The target was an SRCR domain-containing protein from Pseudomonadota.

Target sequence: MPGALMHLGAAVTCAHGGPATPTSPYSRVTLSGRAVVTVAGSYTVAYCNLPSAAAALRCVAGQWLSGTTRVFAGGRALALDTSLSLCVPNGAPLVVLDCQTRVSAV

Starting nanobody, numbered sequentially along the chain: QLQLQESGPGLVKPSETLSLTCTVSGGSILNKYDLWSWIRQPPGKGLEWIGHILYRGYTVYNPSLKNRVTISVDTSKNQFSLKLSSVTAADTAVYYCARESIRNPELDSRGQGTLVTVSS

Predicted starting complex, target first:
Amino acid sequence: MPGALMHLGAAVTCAHGGPATPTSPYSRVTLSGRAVVTVAGSYTVAYCNLPSAAAALRCVAGQWLSGTTRVFAGGRALALDTSLSLCVPNGAPLVVLDCQTRVSAV
Amino acid sequence: QLQLQESGPGLVKPSETLSLTCTVSGGSILNKYDLWSWIRQPPGKGLEWIGHILYRGYTVYNPSLKNRVTISVDTSKNQFSLKLSSVTAADTAVYYCARESIRNPELDSRGQGTLVTVSS
């Protein structure tokens, strides 16, 4: 599935609105000066908005589970806005709220 | 404007399964930015969150109810549903379905609610 390349500075949250930020963006490849994100990298999730009754299930981290099949950075697939994802501990996906639209890949 | 309407039996016998449906109009249940939730309010008590479902079927349930709750989606009818098994009198409440918007919380909305009584 084609998609837009993910990058540092894209607006990403957990499925419950908690801001998610990459922990290890790949800075050797940039999109307008912003590092790309590979499938190997993870996200830290802060302020997951699951209700207090489910506080133990609030998202704390996320990662992309799929990425590009024909384009790589540092030998790793690149994350796409269409990539499958997983947050822990509750299993819900990451959500892309805003991302650059000029560069897409397969 | 998005609207939510609960439907289902108002009376359920103890030990049976409470089953409710929420019909969504004025918007699509397949929107990836929306959480579709069930909440309830027992008589004289505050609101209790039951759980929610996302567009690809991902669910999160209140741990105090986790073994008894199933939330599912029927995309062809633009509906989502609640099944709560093994009910007791403690499950008597007004049940609400709700939309929670990840992008724009100002768009959060809730149905009128439906009373479900668990009684012999």

All structures and binding effects here were predicted by computation, with nothing measured experimentally.

The first trial made the mutation V60Y in the binder's CDR2, where valine rested against the target's L50 and N90. The change was predicted to be very harmful to binding. No reliable bound structure emerged, so the tyrosine's contacts were unknown. Its ring may have been too large for the space beside those loop residues.

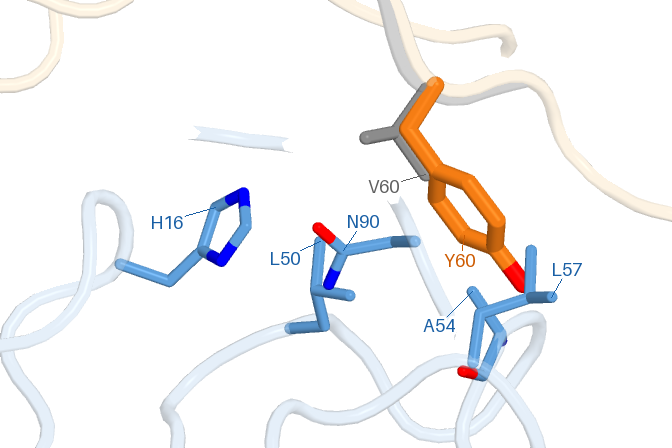
V60Y overlaid on the parent's pose near target H16, L50 and N90, with the old side chain gray, the new one orange and target residues blue. Throughout, dashed lines are the polar contacts of just the one model drawn; the text follows the consensus of the predictions, so the two can differ.

The next trial tested I102Y in CDR3, replacing an isoleucine that touched target A15. In the modelled complex, this was a strongly affinity-reducing change. The variant could not be placed with confidence, perhaps because a rigid aromatic ring fitted poorly where a compact, branched side chain had been.

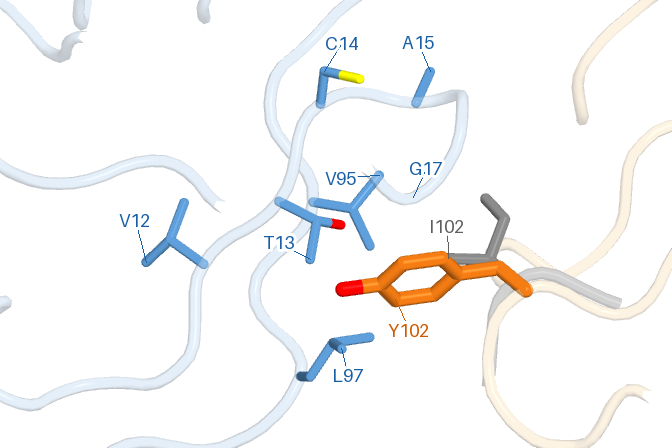
I102Y overlaid on the parent's pose, near target A15, G17 and V95.

V60S put a small, polar serine in place of the valine lying against target L50 and N90. The binder was expected to grip far more loosely than the parent sequence, the best design so far. Its bound position was uncertain. Serine probably gave up valine's nonpolar contact without supplying anything useful in exchange.

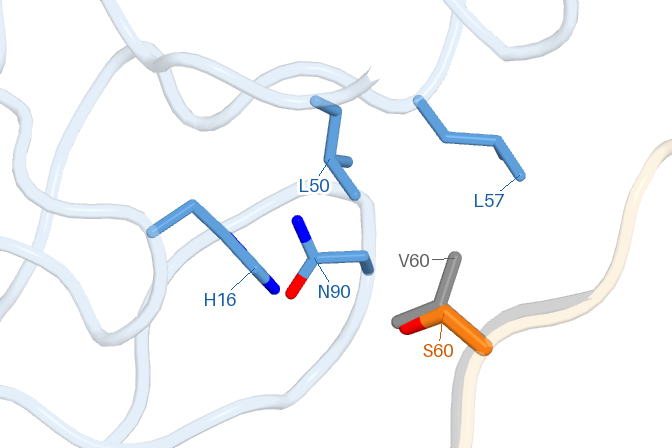
V60S superimposed on the parent's pose, with target H16, L50, L57 and N90.

V60D exchanged the same valine, beside target L50 and N90, for a negatively charged aspartate. It seemed to enhance predicted affinity greatly, and this variant became the parent sequence. D60 hydrogen-bonded to target H16 and packed against both H16 and L50. Nearby, binder Y58 gained contact with target H16 and G91 and a hydrogen bond to N90. Binder H52 lost its bond to target H16, and binder L54 left target A15. A short carboxylate was plausibly a good partner for the histidine, giving this site a polar anchor without much added bulk.

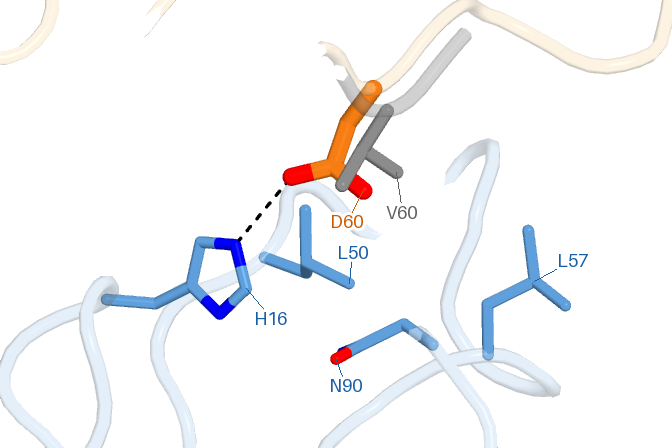
V60D beside target H16, L50, L57 and N90.

H52L replaced a CDR2 histidine that now only grazed target H16 and L50. For binding, the mutation was computed to be severely harmful, and it yielded no dependable pose. Such light contacts did not explain the result, though the histidine may have supported the polar arrangement around binder D60.

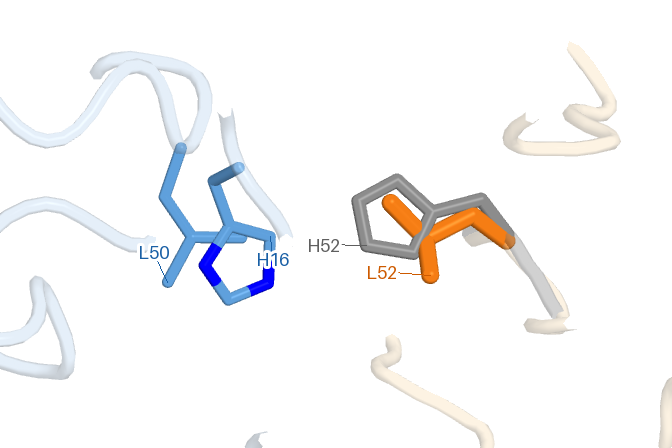
H52L overlaid on the parent's pose, next to target H16 and L50.

D60R reversed the charge of the aspartate that bonded to target H16 and lay against H16 and L50. The variant was modelled as a sharply affinity-reducing change, with no trustworthy placement on the target. Long, positive arginine likely crowded the site, and it could not accept a hydrogen bond through its side chain as aspartate could.

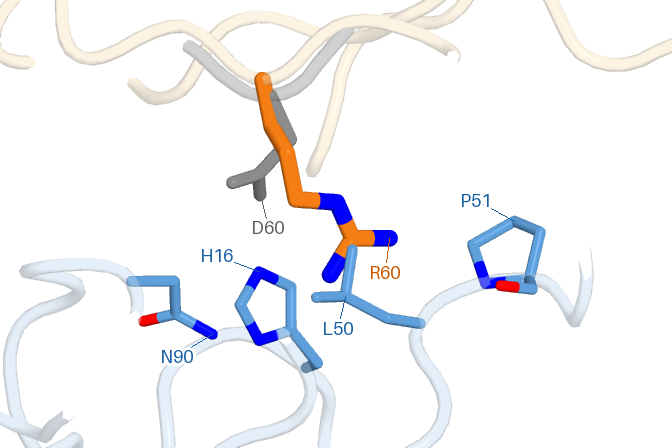
D60R superimposed on the parent's pose, among target H16, L50, P51 and N90.

R56N shortened and neutralized a CDR2 arginine that had no consistent contact with the target. Once it was made, the binder was predicted to hold on more tightly, so R56N joined V60D in the parent sequence. N56 brushed target P93, while binder Y58 gained packing against target N90. The benefit may have been indirect, with the smaller residue letting CDR2 settle against that target loop.

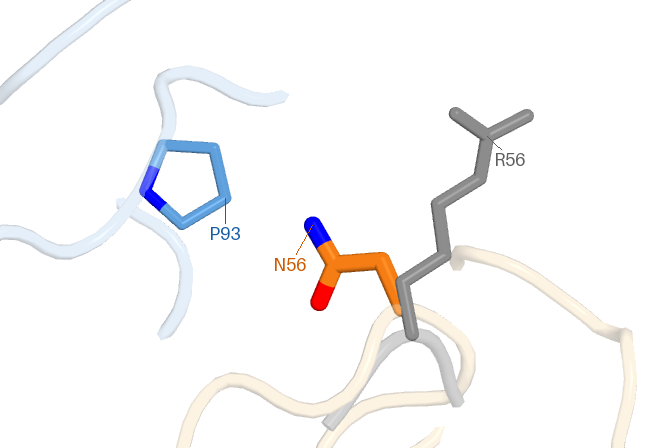
R56N alongside target P93.

I102A cut the CDR3 isoleucine, by now touching target A15 and V95, down to a methyl side chain. This appeared to diminish computed affinity. Alanine only skimmed target A15 and G17, and two hydrogen bonds to the target's backbone vanished: binder Y33 to V96 and binder R103 to L97. Isoleucine's bulk probably helped seat those binder residues along the target strand.

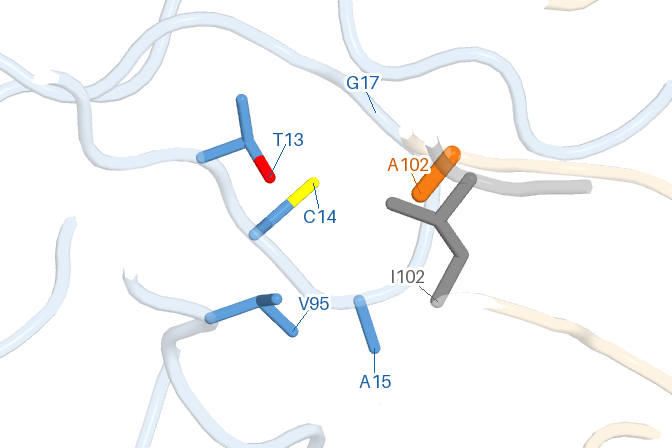
I102A near target A15, G17 and V95.

In CDR1, L35Y replaced a leucine that made glancing contact with target A15 and H16. The predicted effect on binding was very harmful. Tyrosine touched the same residues just as lightly, so the contacts offered no explanation. The larger ring might have disturbed the binder's own packing.

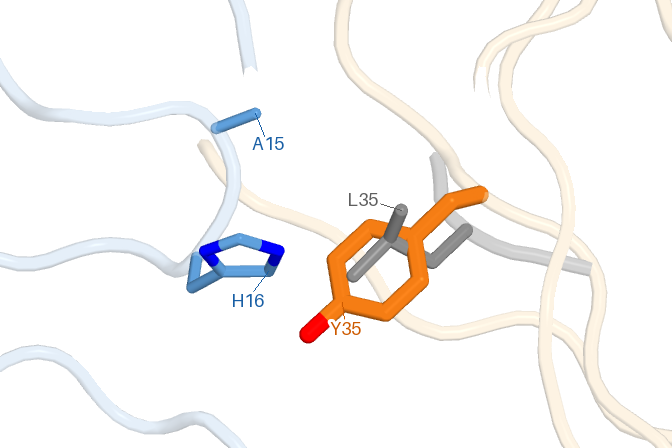
L35Y facing target A15 and H16.

D60V restored the starting valine where aspartate had been bonding to target H16 and leaning on L50. In the predicted complex, the reversal was strongly affinity-reducing. Valine kept the L50 contact, binder H52 regained its bond to target H16, and binder Y58 bonded to the backbone of target A92. However, Y58 came away from target H16, as did binder P63 from target A53. The substitute bonds apparently could not make up for the aspartate's pairing with histidine.

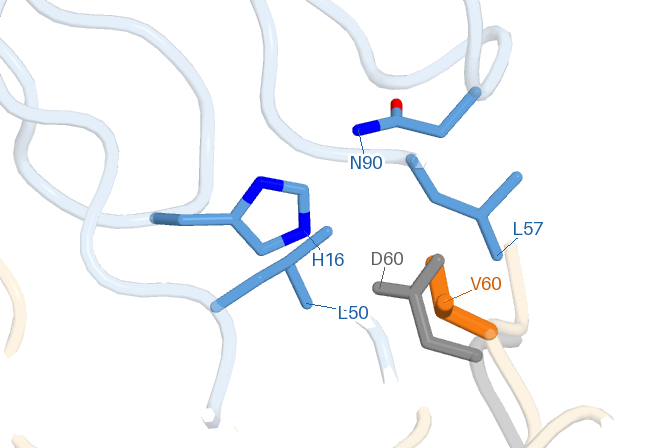
D60V with target H16, L50, L57 and N90.

Y58Q changed a CDR2 tyrosine that lay across target H16 and the loop from N90 to P93, hydrogen-bonding to both the side chain and backbone of N90. The binder was expected to grip about as tightly as the parent sequence, which was retained. Glutamine kept both bonds and packed on target A92. Binder Y55 took over from L54 against target P93, binder D60 bonded to target N90, and binder I102 reached target H16. The preserved bonds and these adjustments may have offset the missing ring.

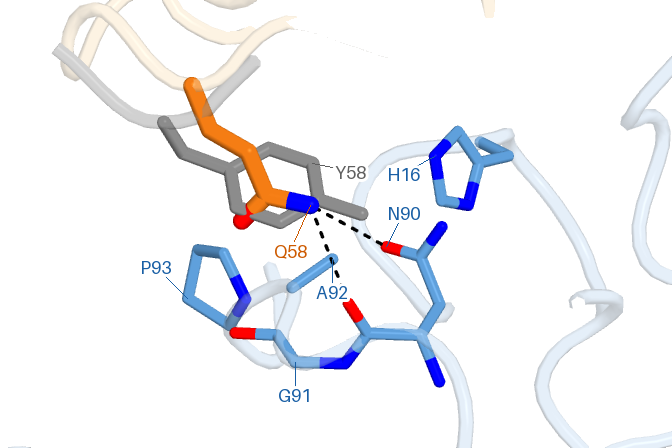
Y58Q beside target H16 and the loop from N90 to P93.

L54Y enlarged the CDR2 leucine sitting on target P93. It seemed to leave modelled affinity intact and was not carried forward. Tyrosine covered target P93 and V95, but binder Y33 lost its bond to the target's V96 backbone. Packing also lapsed between binder Y58 and target N90, and between binder P63 and target A53. The local gain and the losses elsewhere may have cancelled out.

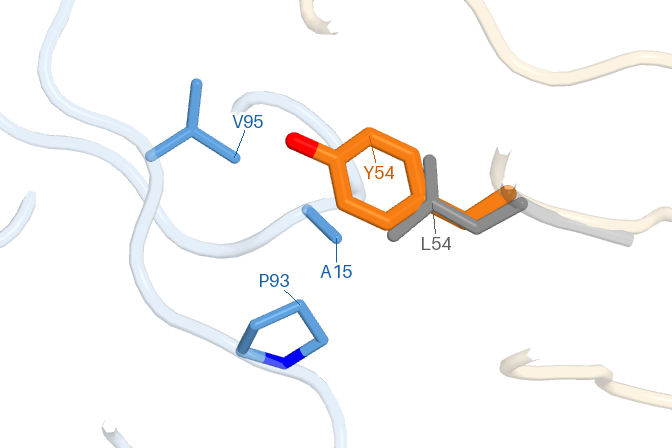
L54Y near target A15, P93 and V95.

Y61K put lysine in place of a CDR2 tyrosine with no lasting target contact. For binding, it was predicted to be inconsequential, and the parent sequence kept Y61. Lysine found no regular partner either, suggesting that this side chain lay outside the working interface despite being next to binder D60.

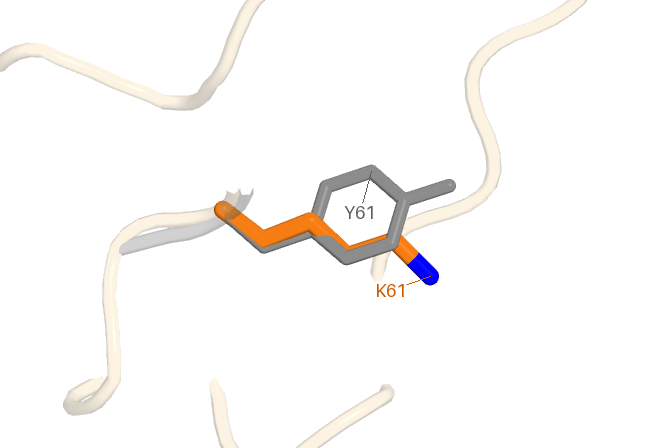
Y61K, with no target residue close enough to be shown.

D60W introduced tryptophan at the position that bonded to target H16 and touched L50. This was computed to be a heavily affinity-reducing change, and no convincing complex was obtained. As with tyrosine and arginine here, the likely trouble was too much bulk together with the absence of a carboxylate for the histidine.

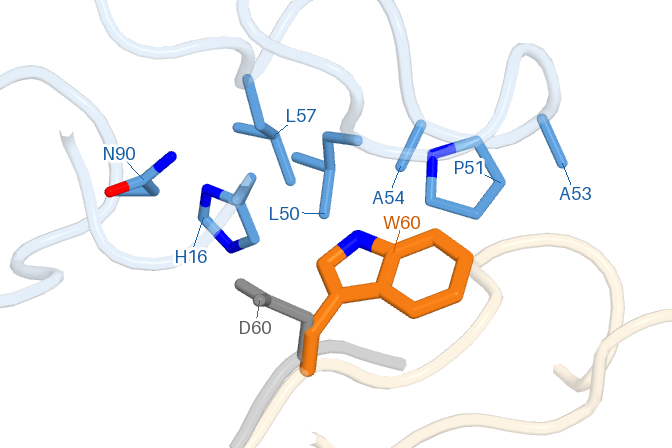
D60W overlaid on the parent's pose, near target H16, L50, A54 and N90.

I102F swapped the isoleucine against target A15 and V95 for another hydrophobic residue, phenylalanine. The binder was predicted to hold the target more loosely than the parent sequence did. The ring packed on target H16 and G17 instead, and binder Y33 lost its bond to the target's V96 backbone. Shape seemed to matter here as well as hydrophobicity, since the ring sat on a different patch.

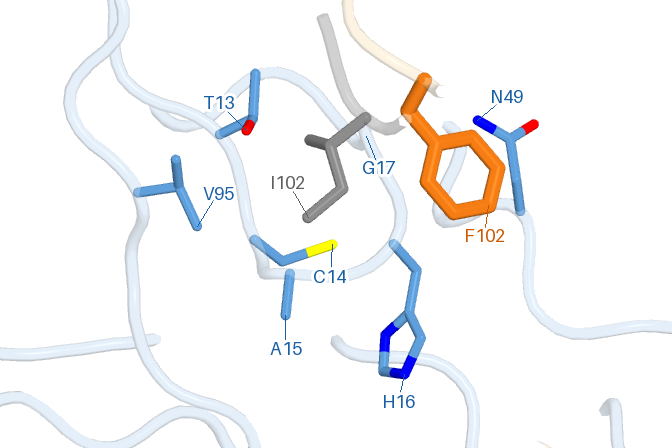
I102F among target A15, H16, G17 and V95.

L54K placed a positive charge where the binder's leucine met target P93. It appeared to diminish predicted affinity drastically, leaving the binding pose unresolved. Leucine and tyrosine could both offer the proline a broad nonpolar surface, whereas lysine may have paid a penalty for bringing its charge out of water.

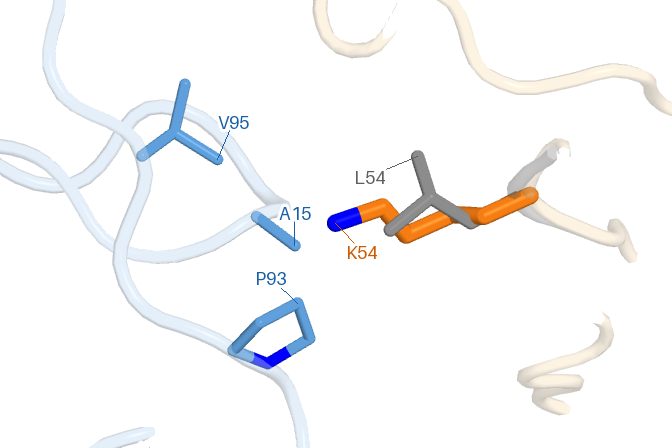
L54K superimposed on the parent's pose, with target A15, P93 and V95.

D34Y replaced a CDR1 aspartate that made no sustained contact with the target. The mutation was predicted to be beneficial for binding and entered the parent sequence. Tyrosine had no steady target partner either, and the only interface change was that binder Y58 stopped packing against target N90. The contacts did not account for the gain, although an effect on the shape of CDR1, next to binder Y33, was possible.

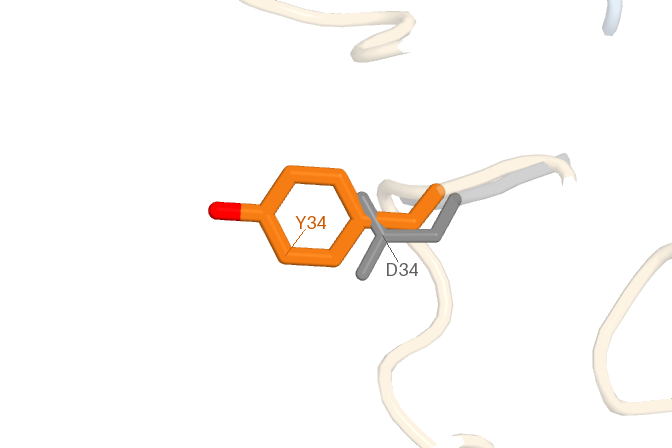
D34Y, with no target residue near enough to appear.

Y58N substituted asparagine for the tyrosine that bonded to the side chain and backbone of target N90 and covered G91, A92 and P93. In the modelled complex, it was a strongly affinity-reducing change. N58 made only a hydrogen bond to the target's G91 backbone. Elsewhere, binder L54 and I102 picked up target A15 and H16, respectively, and binder D60 bonded to target N90. One carbon shorter than the tolerated glutamine, asparagine probably lacked the reach to keep the N90 bonds.

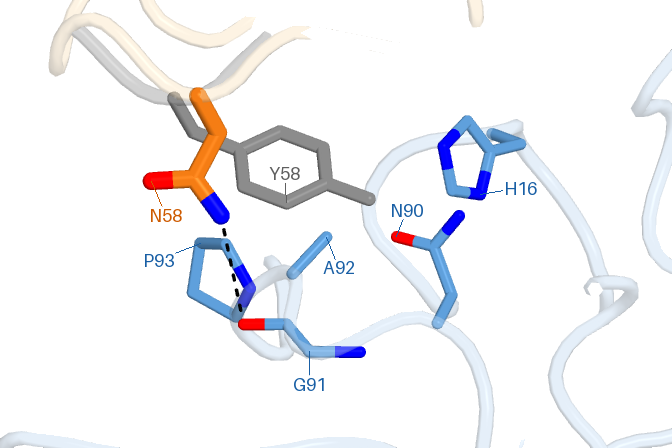
Y58N next to target H16, N90, G91, A92 and P93.

Another trial made I102Y in the updated parent sequence, where the isoleucine rested on target A15. The binder was again expected to grip far more loosely. This time its contacts could be read: tyrosine lay on target H16 and G17, as phenylalanine had, and binder R103 lost its bond to the target's L97 backbone. The ring likely shifted CDR3 away from its seat along the strand.

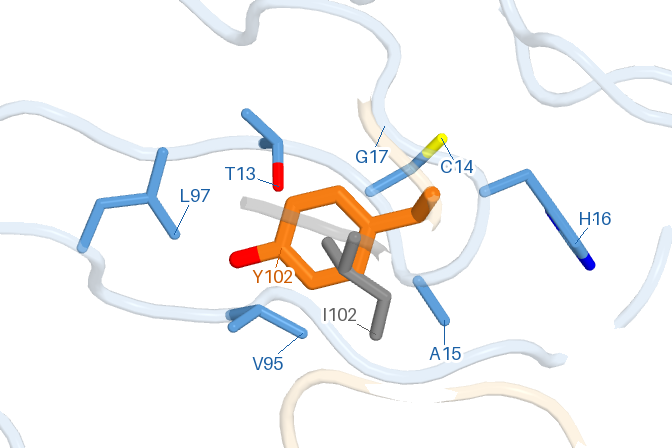
I102Y near target A15, H16, G17 and L97.

The best design overall carried D34Y, R56N and V60D. It was predicted to bind far better than the starting nanobody, and its interface was modelled with confidence.

Its sequence was: QLQLQESGPGLVKPSETLSLTCTVSGGSILNKYYLWSWIRQPPGKGLEWIGHILYNGYTDYNPSLKNRVTISVDTSKNQFSLKLSSVTAADTAVYYCARESIRNPELDSRGQGTLVTVSS

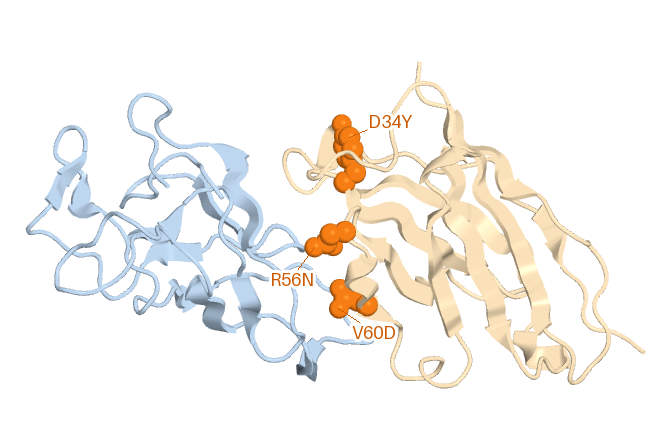
The whole final complex, with the target pale blue, the binder pale orange and the side chains of D34Y, R56N and V60D as orange spheres.

For this target, the predictions favored a short acidic residue at binder position 60, bonding to target H16 while resting on L50. Valine, serine and the large residues tried there all did far worse than aspartate. Binder position 58 needed a hydrogen-bonding side chain long enough to reach target N90, which tyrosine and glutamine supplied and asparagine did not. Position 102 preferred branched, nonpolar isoleucine against target A15 over alanine or an aromatic ring. Position 54 accepted leucine or tyrosine against target P93, but not lysine.

The rest of the modelled interface came from binder Y33 and R103 along the target strand from V95 to L97, and from framework W49 and P63 against the target loop bearing P51 and A54. Those binder positions were never varied, but a backbone bond from Y33 or R103 was lost in every position 102 variant with a readable pose. At the margins, the predictions favored keeping binder H52 and L35, where the replacements tried were costly despite scant target contact, and adopting N56 and Y34, whose benefits were probably indirect.